# Changing a minibinder against a Chryseobacterium polysaccharide export family protein

The target is a polysaccharide biosynthesis/export family protein from the Chryseobacterium group, possibly a single domain of it.

Target sequence: MVTITLANFNFSVLGEVKSPGQKTSTTEKLNLFQALALAGDTTYDANKTNIKLIRYSEADEKDKVISLDLSEASIVNSPYYYLQQNDILYVEPDRNKQVAVKTNSAADQWIRYGGVALGLVTLIISLTR

Starting binder: HMSLAEKRRALVEKALAVLGDFLKLVADPDNTSEDDFEEKYREMQSAQEEMVDYLAEASEADQ

Co-folded model of the target and the binder:
């Protein structure tokens, strides 16, 4: 038998990223920048000063939403710098930059459509648990 | 003046409806324009933003 089951670290990146949706990493320790890199990095329209981290709190039995500012040097010292399993990162659009850069690729368009559809499923699950 | 529970229910219903409408467009591409897809995409984005705003509001209400 040569099949190896890889340990999966699952998280989601939604909003103004180039490849939104659920992501998987083989590392146990993933920081905010590595997570964004796996999602193809933020779009031009992204608001990097107000990234939302949505994390389920077992103690409170509900989701907590933490606002993070990636432009702050102190972000590397944040207790939220490293993701946990099933975290959701939401990248808000920058309302002052809300002119989307259109791509010439139909495949990129369908990635955006599929990404937001999967994002809705992810958030529906979060709201209904 | 909706409660948080009423807001949650309305948001879930809206999200399911918009997702269902989008999937119907995908299932019938010969009768669906690019403008129809973009319209549903924007509606899905708006629903996503509202659901994130709801989660932030609900997180603060218990503190």
């Amino acid at each position: 038998m040569v099949t190896i089951t890889l340990a999966n670290f699952n998280f989601s990146v939604l909003g103004e990223v180039k490849s939104p949706g659920q992501k998987t990493s083989t590392t146990e320790k993933l920081n905010l920048f590595q997570a964004l890199a796996l999602a193809g990095d933020t779009t031009y329209d992204a608001n990097k000063t107000n990234i939302k981290l949505i994390r389920y709190s077992e103690a409170d039995e509900k989701d907590k939403v933490i606002s993070l500012d990636l432009s702050e040097a102190s972000i590397v010292n944040s207790p939220y710098y490293y993701l946990q399993q099933n975290d959701i990162l939401y990248v808000e659009p920058d309302r002052n930059k809300q002119v989307a850069v259109k791509t010439n690729s139909a495949a990129d368009q369908w990635i955006r459509y599929g990404g937001v559809a999967l994002g809705l499923v992810t958030l529906i699950i979060s709201l209904t648990r | 003046h909706m409660s948080l529970a009423e807001k949650r229910r309305a948001l879930v219903e809206k999200a399911l409806a918009v997702l269902g409408d989008f999937l119907k467009l995908v299932a019938d591409p010969d009768n669906t324009s690019e403008d129809d897809f973009e319209e549903k995409y924007r509606e899905m984005q708006s629903a996503q933003e509202e659901m994130v705003d709801y989660l932030a509001e609900a997180s603060e209400a218990d503190q």

All structures and effects on binding described here are computed predictions, not measurements.

## R8D

The R8D candidate is predicted to bind less tightly than the parent sequence, meaning the best design so far, here the starting binder. R8, in the binder's first helix, rests against target L127, whereas aspartate hardly reaches it. Arginine's long aliphatic stem probably covers the leucine in a way a short carboxylate cannot. Binder S59 also loses its backbone hydrogen bond to target K62.

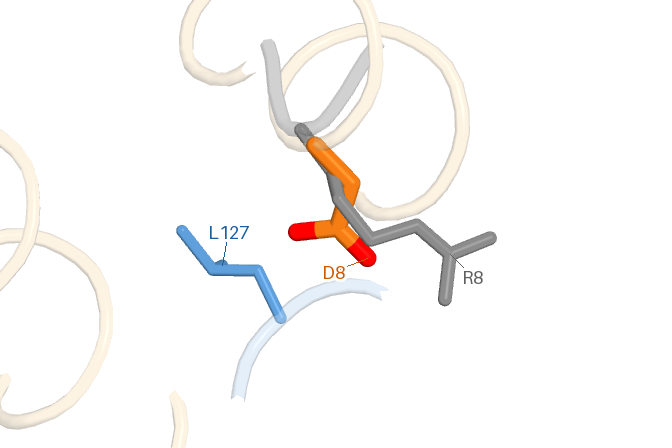
R8D beside target L127, with the old side chain in gray, the new one in orange and the target in blue. In every panel, a dashed line is a polar contact in that particular model; the discussion ignores those that don't recur across predictions.

## Q48I

Against the target, Q48I performs on par with the parent sequence in the prediction. In the binder's second helix, Q48 lies against target Y90 and L123; isoleucine keeps both and adds V116, G119 and L120. Elsewhere, binder A15 gains target L120, while binder L19 and V52 lose target A117 and L123, respectively. The gains and losses may cancel, and the parent stays.

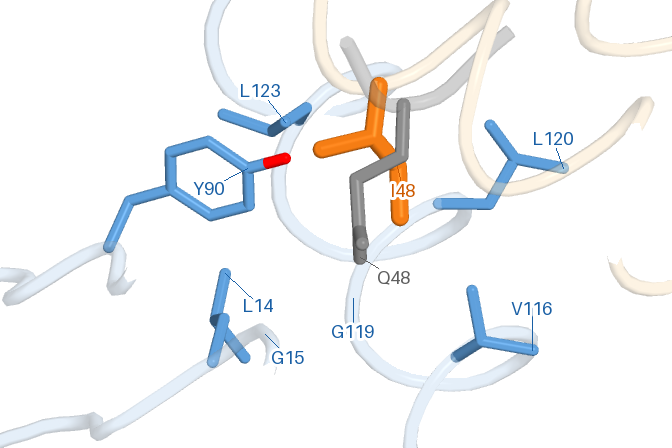
Q48I among target L14, Y90, V116, G119, L120 and L123.

## S3T

With S3T, the modelled complex holds about as well as before. This position sits in a loop at the binder's N-terminus, where neither serine nor threonine makes lasting contact with the target. The change is not kept.

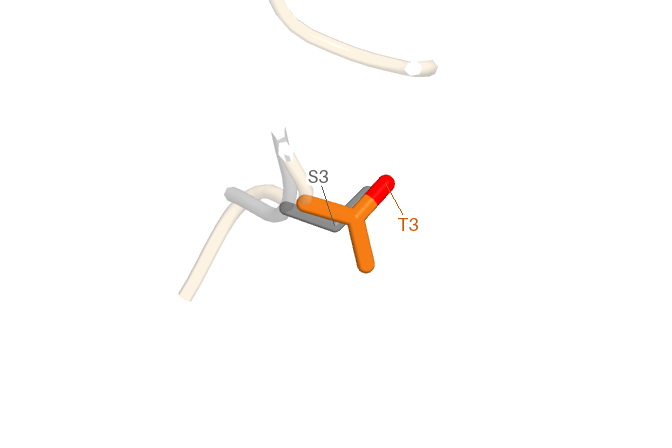
S3T, with no target residue near enough to be drawn.

## M44Y/Q45N

The M44Y/Q45N candidate is predicted to bind far less tightly than the parent sequence, and it has no reliable placement on the target. Binder M44 normally lies across V116, A117 and L120 on the target's C-terminal helix, while Q45 only grazes target E16 and V116. A bulky, rigid tyrosine may not fit where flexible methionine does, but the two changes are not tested separately.

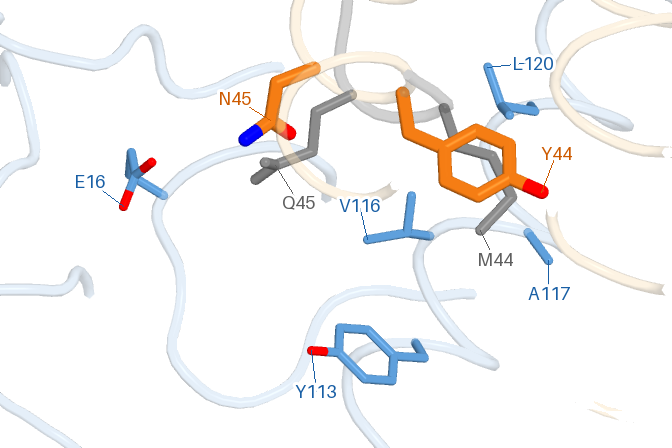
M44Y/Q45N near target E16, Y113, V116, A117 and L120.

## E38D/Y41E

The E38D/Y41E candidate is expected to perform better than the parent sequence, and both changes are carried forward. Previously, binder E38 hydrogen-bonds to target Q109 and Y113 and forms a salt bridge with R112, while binder Y41 leans on target R112, Y113 and V116. Now E41 takes over the bonds to Q109 and R112 and still touches Y113 and V116. The shorter D38 keeps its hydrogen bond to Y113 and pairs with target K102, as does binder E34.

The acidic side chains thus engage both lysine and arginine, a plausible source of the gain, though neither change can take the credit alone. The surrounding packing shifts too: binder A15 and F22 gain target L120 and A117, while binder L19, V26 and Q48 lose target A117, W110 and Y90, respectively.

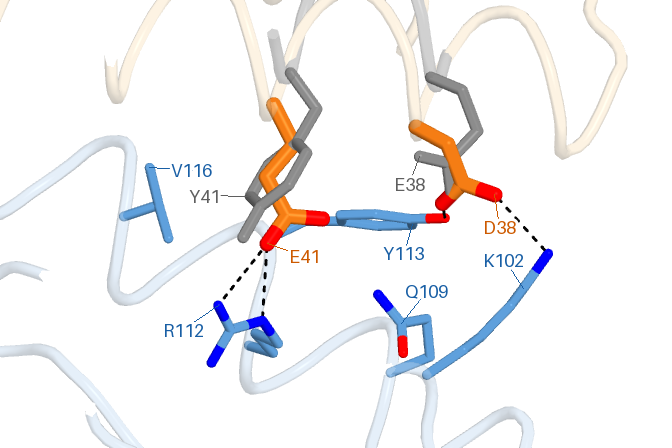
E38D/Y41E with target K102, Q109, R112, Y113 and V116.

## E34Q/A47Q

Owing to E34Q/A47Q, the predicted complex weakens sharply, leaving the binder's position uncertain. Glutamine at 34 lacks the charge for the salt bridge to target K102. At 47, it replaces a small alanine that just brushes target L120, and could crowd that hydrophobic surface with a polar group. Either change, or both, may be responsible.

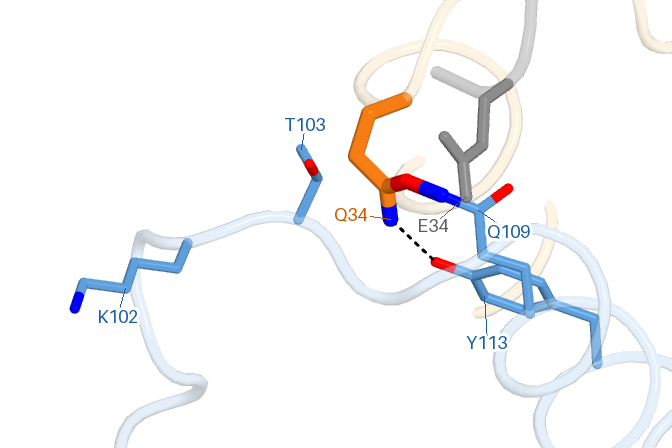
E34Q near target K102, T103, Q109 and Y113.

## F37L

The F37L candidate is predicted to bind much less tightly than the parent sequence. Binder F37, in the second helix, sits against target W110 and Y113. Leucine still touches both, but presumably matches these aromatic rings less well than a broad, flat phenyl group.

Binder V26 and E41 gain packing against target W110 and R112, respectively. However, the salt bridge from binder E34 to target K102 disappears, along with hydrogen bonds from binder E41 to target Q109 and from binder S59 to the backbone of target V65.

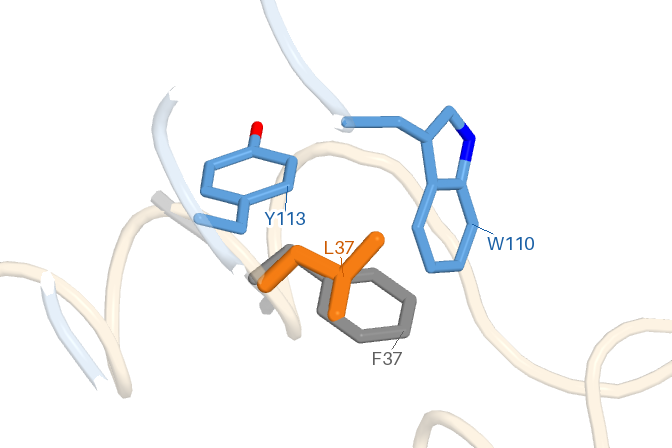
F37L against target W110 and Y113.

## S59P/D62N

In the prediction, S59P/D62N performs far worse than the parent sequence and yields no dependable binding arrangement. Near the end of the binder's second helix, S59 touches target V65 and hydrogen-bonds to its backbone, while D62 forms a salt bridge with target K62. Proline has no hydrogen-bond donor and tends to disrupt helices, and asparagine has no charge. Together they probably release this end of the binder from the target's strand.

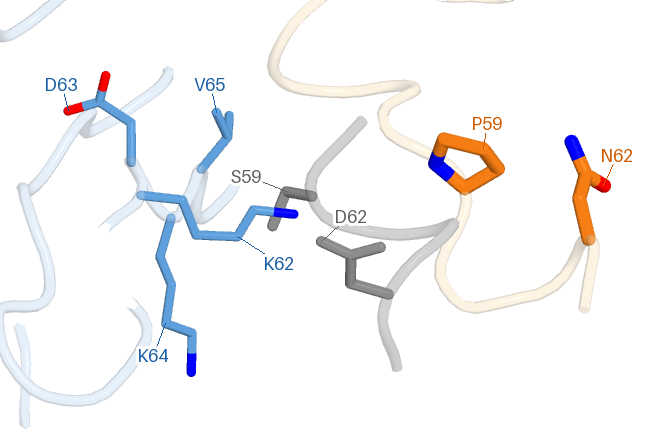
S59P/D62N laid onto the earlier design's pose, beside target K62, D63, K64 and V65.

## E49G

Owing to E49G, the modelled complex strengthens, and this candidate becomes the parent sequence. Binder E49, in the second helix, forms a salt bridge with target R95 in the starting design, but by now only skims target Y90. Glycine does the same, so the contacts do not explain the gain, which comes even though glycine usually destabilizes helices.

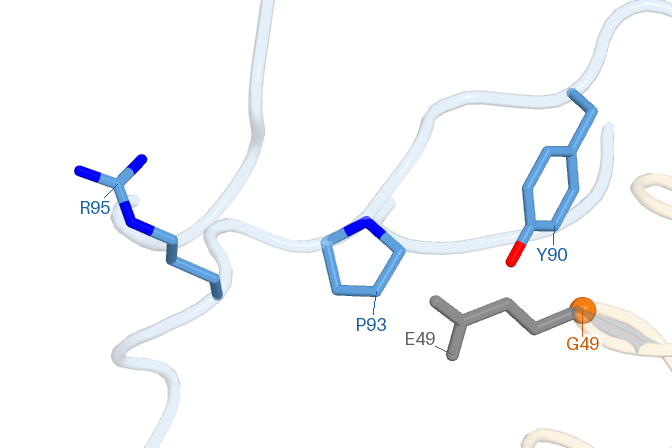
E49G near target Y90, P93 and R95.

## D35E/Q48I

The D35E/Q48I candidate is expected to bind far less tightly than the parent sequence. Binder position 35 has no persistent target contact with either side chain. In this parent, binder Q48 hydrogen-bonds to the backbone of target V116 while lying against L120 and L123. Isoleucine keeps the leucine contacts and adds target L14 and Y90, but cannot make that bond. Binder L11 also leaves target L127.

Q48I is neutral in the starting design, where the hydrogen bond is absent, so the bond may account for the difference. A contribution from D35E cannot be excluded.

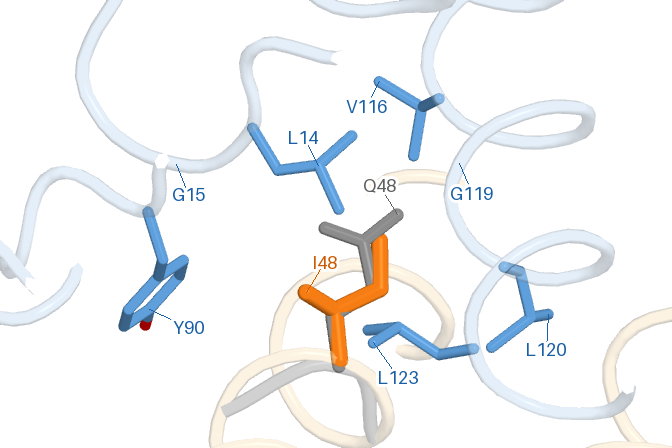
Q48I surrounded by target L14, Y90, V116, G119, L120 and L123.

## F37L with G49 in place

On the parent sequence carrying G49, F37L is predicted to perform far worse. Leucine again touches target W110 and Y113, and this time the only contact lost is between binder S59 and target V65. The earlier polar losses are therefore not needed for a large drop, which points to the fit of the phenyl ring itself.

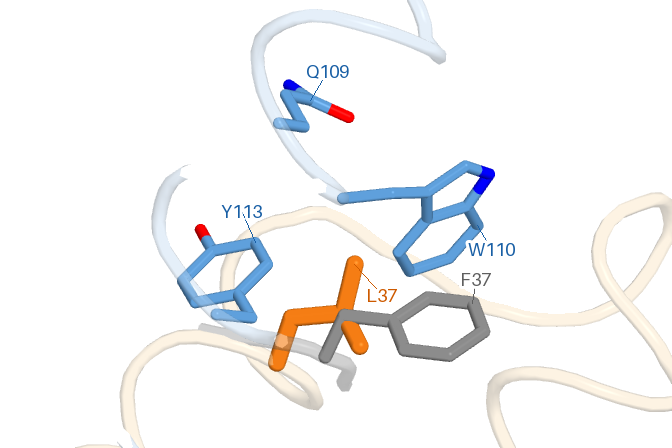
F37L beside target Q109, W110 and Y113.

## V52N

With V52N, the computed complex weakens greatly, and the binder finds no well-defined position. V52, in the second helix, nestles between K52, I54 and Y90 on the target's strands and L123 on its helix. A polar amide is probably costly to bury in this largely nonpolar junction. As a lone change, V52N gives good evidence that this valine matters.

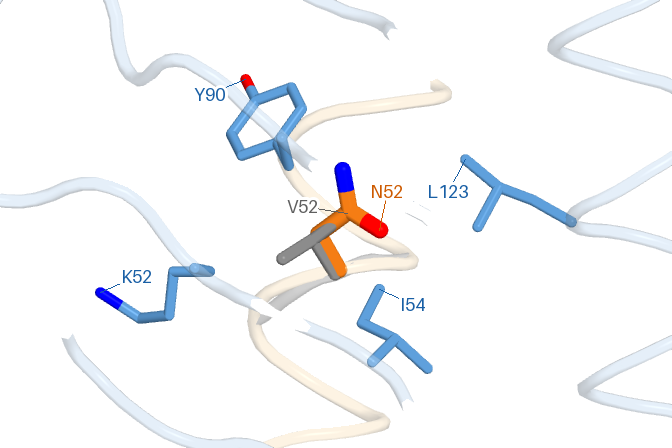
V52N laid onto the earlier design's pose, among target K52, I54, Y90 and L123.

## L55M/S59Q

The L55M/S59Q candidate is predicted to bind about as tightly as the parent sequence. Methionine preserves the contacts of binder L55 with target I54 and L127, and extends to V65 and S126. Glutamine, like S59, touches target V65 and bonds to its backbone, and also reaches K64. Meanwhile, binder L11, V52 and A56 lose target L127, I54 and V65, respectively. The longer side chains seem only to redistribute contacts, and neither is kept.

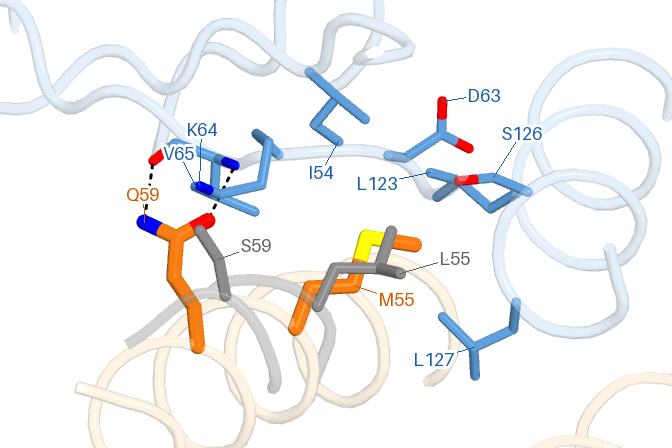
L55M/S59Q with target I54, K64, V65, S126 and L127.

## Q48I/L55M

Against the target, Q48I/L55M is expected to perform much worse than the parent sequence. Binder I48 again gains target L14 and Y90 at the expense of the hydrogen bond to V116. Binder M55 retains target I54 and L127 and adds D63, while binder L11, V52 and S59 lose packing against target L127, L123 and V65, respectively. Since M55 is tolerated alongside Q59, Q48I is the likelier cause.

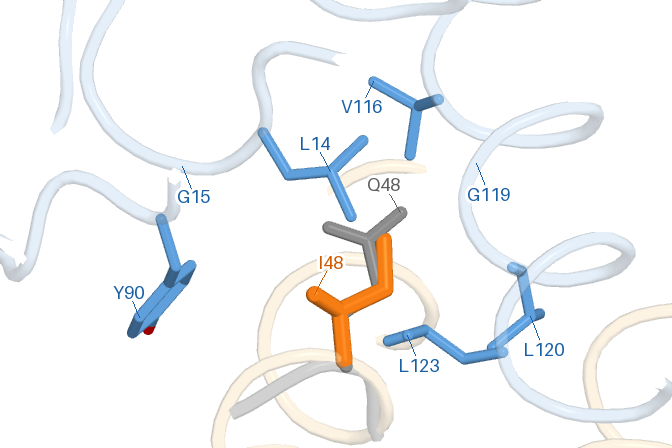
Q48I with target L14, Y90, V116, G119, L120 and L123.

## L25Q/M51I

Owing to L25Q/M51I, the predicted complex weakens severely, with no trustworthy docking position. Binder M51 spans target L123, I124 and L127, a surface that shorter, β-branched isoleucine may cover poorly. L25, in the binder's first helix, has no stable contact with the target, so any harm from glutamine would probably be indirect, perhaps through the binder's fold. Their contributions cannot be separated.

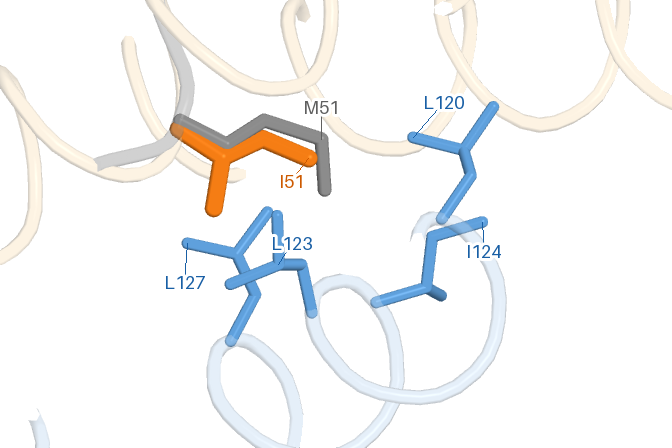
M51I facing target L120, L123, I124 and L127.

## Q48I/M51I

The Q48I/M51I candidate is modelled as binding far less tightly than the parent sequence. Binder I48 once more lacks the hydrogen bond to target V116, and binder I51 keeps target L123 and L127 but no longer reaches I124. Binder L11 and V52 also lose target L127 and L123, respectively. Every candidate carrying Q48I on this parent fares badly, although none tests it alone.

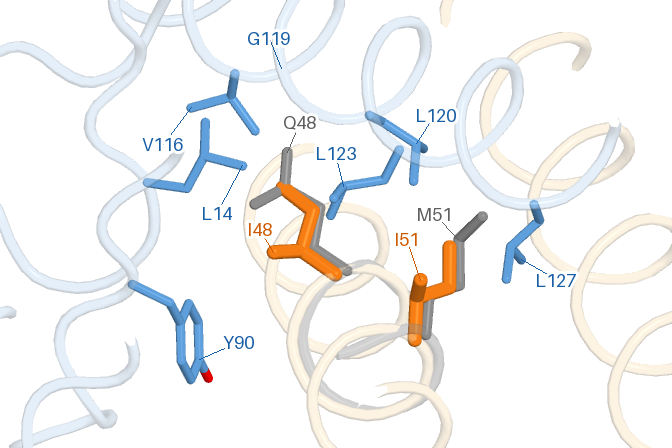
Q48I/M51I among target L14, Y90, V116, L120, L123 and L127.

## What the target wants from a binder

The best design carries E38D/Y41E/E49G. It is predicted to bind far better than the starting binder, and its interface is modelled with confidence.

Final binder: HMSLAEKRRALVEKALAVLGDFLKLVADPDNTSEDDFDEKEREMQSAQGEMVDYLAEASEADQ

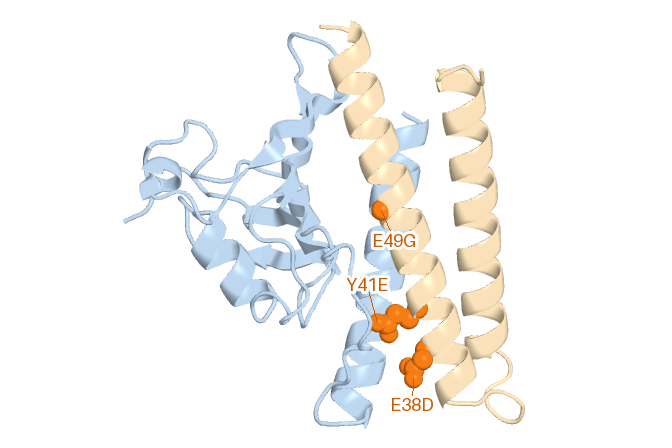
The whole final complex, with the target in pale blue, the binder in pale orange and the side chains that differ from the start as orange spheres.

The predictions favor hydrophobic cover along the target's C-terminal helix. That means an aromatic F37 against target W110 and Y113, flexible methionines at binder 44 and 51 over the stretch from V116 to L127, and a nonpolar V52 where that helix meets the target's strands. The binder's first helix adds cover from R8 through F22, with long R8 preferred over aspartate.

Around this core, the predictions favor acidic residues at binder 34, 38 and 41, facing target K102 and R112, and glutamine at 48 once it can bond to the backbone of target V116. At the far end, a hydrogen-bond donor at binder 59 and an acid at 62 suit target V65 and K62. Glycine is favored over glutamate at 49 for unclear reasons, while S3T and L55M/S59Q make little difference.

The clearest changes to avoid are F37L, V52N and, less severely, R8D. Tyrosine at 44, proline at 59, isoleucine at 51 or at 48 in the later parent, and neutral residues at 34 or 62 also look unfavorable, though that evidence comes only from paired changes.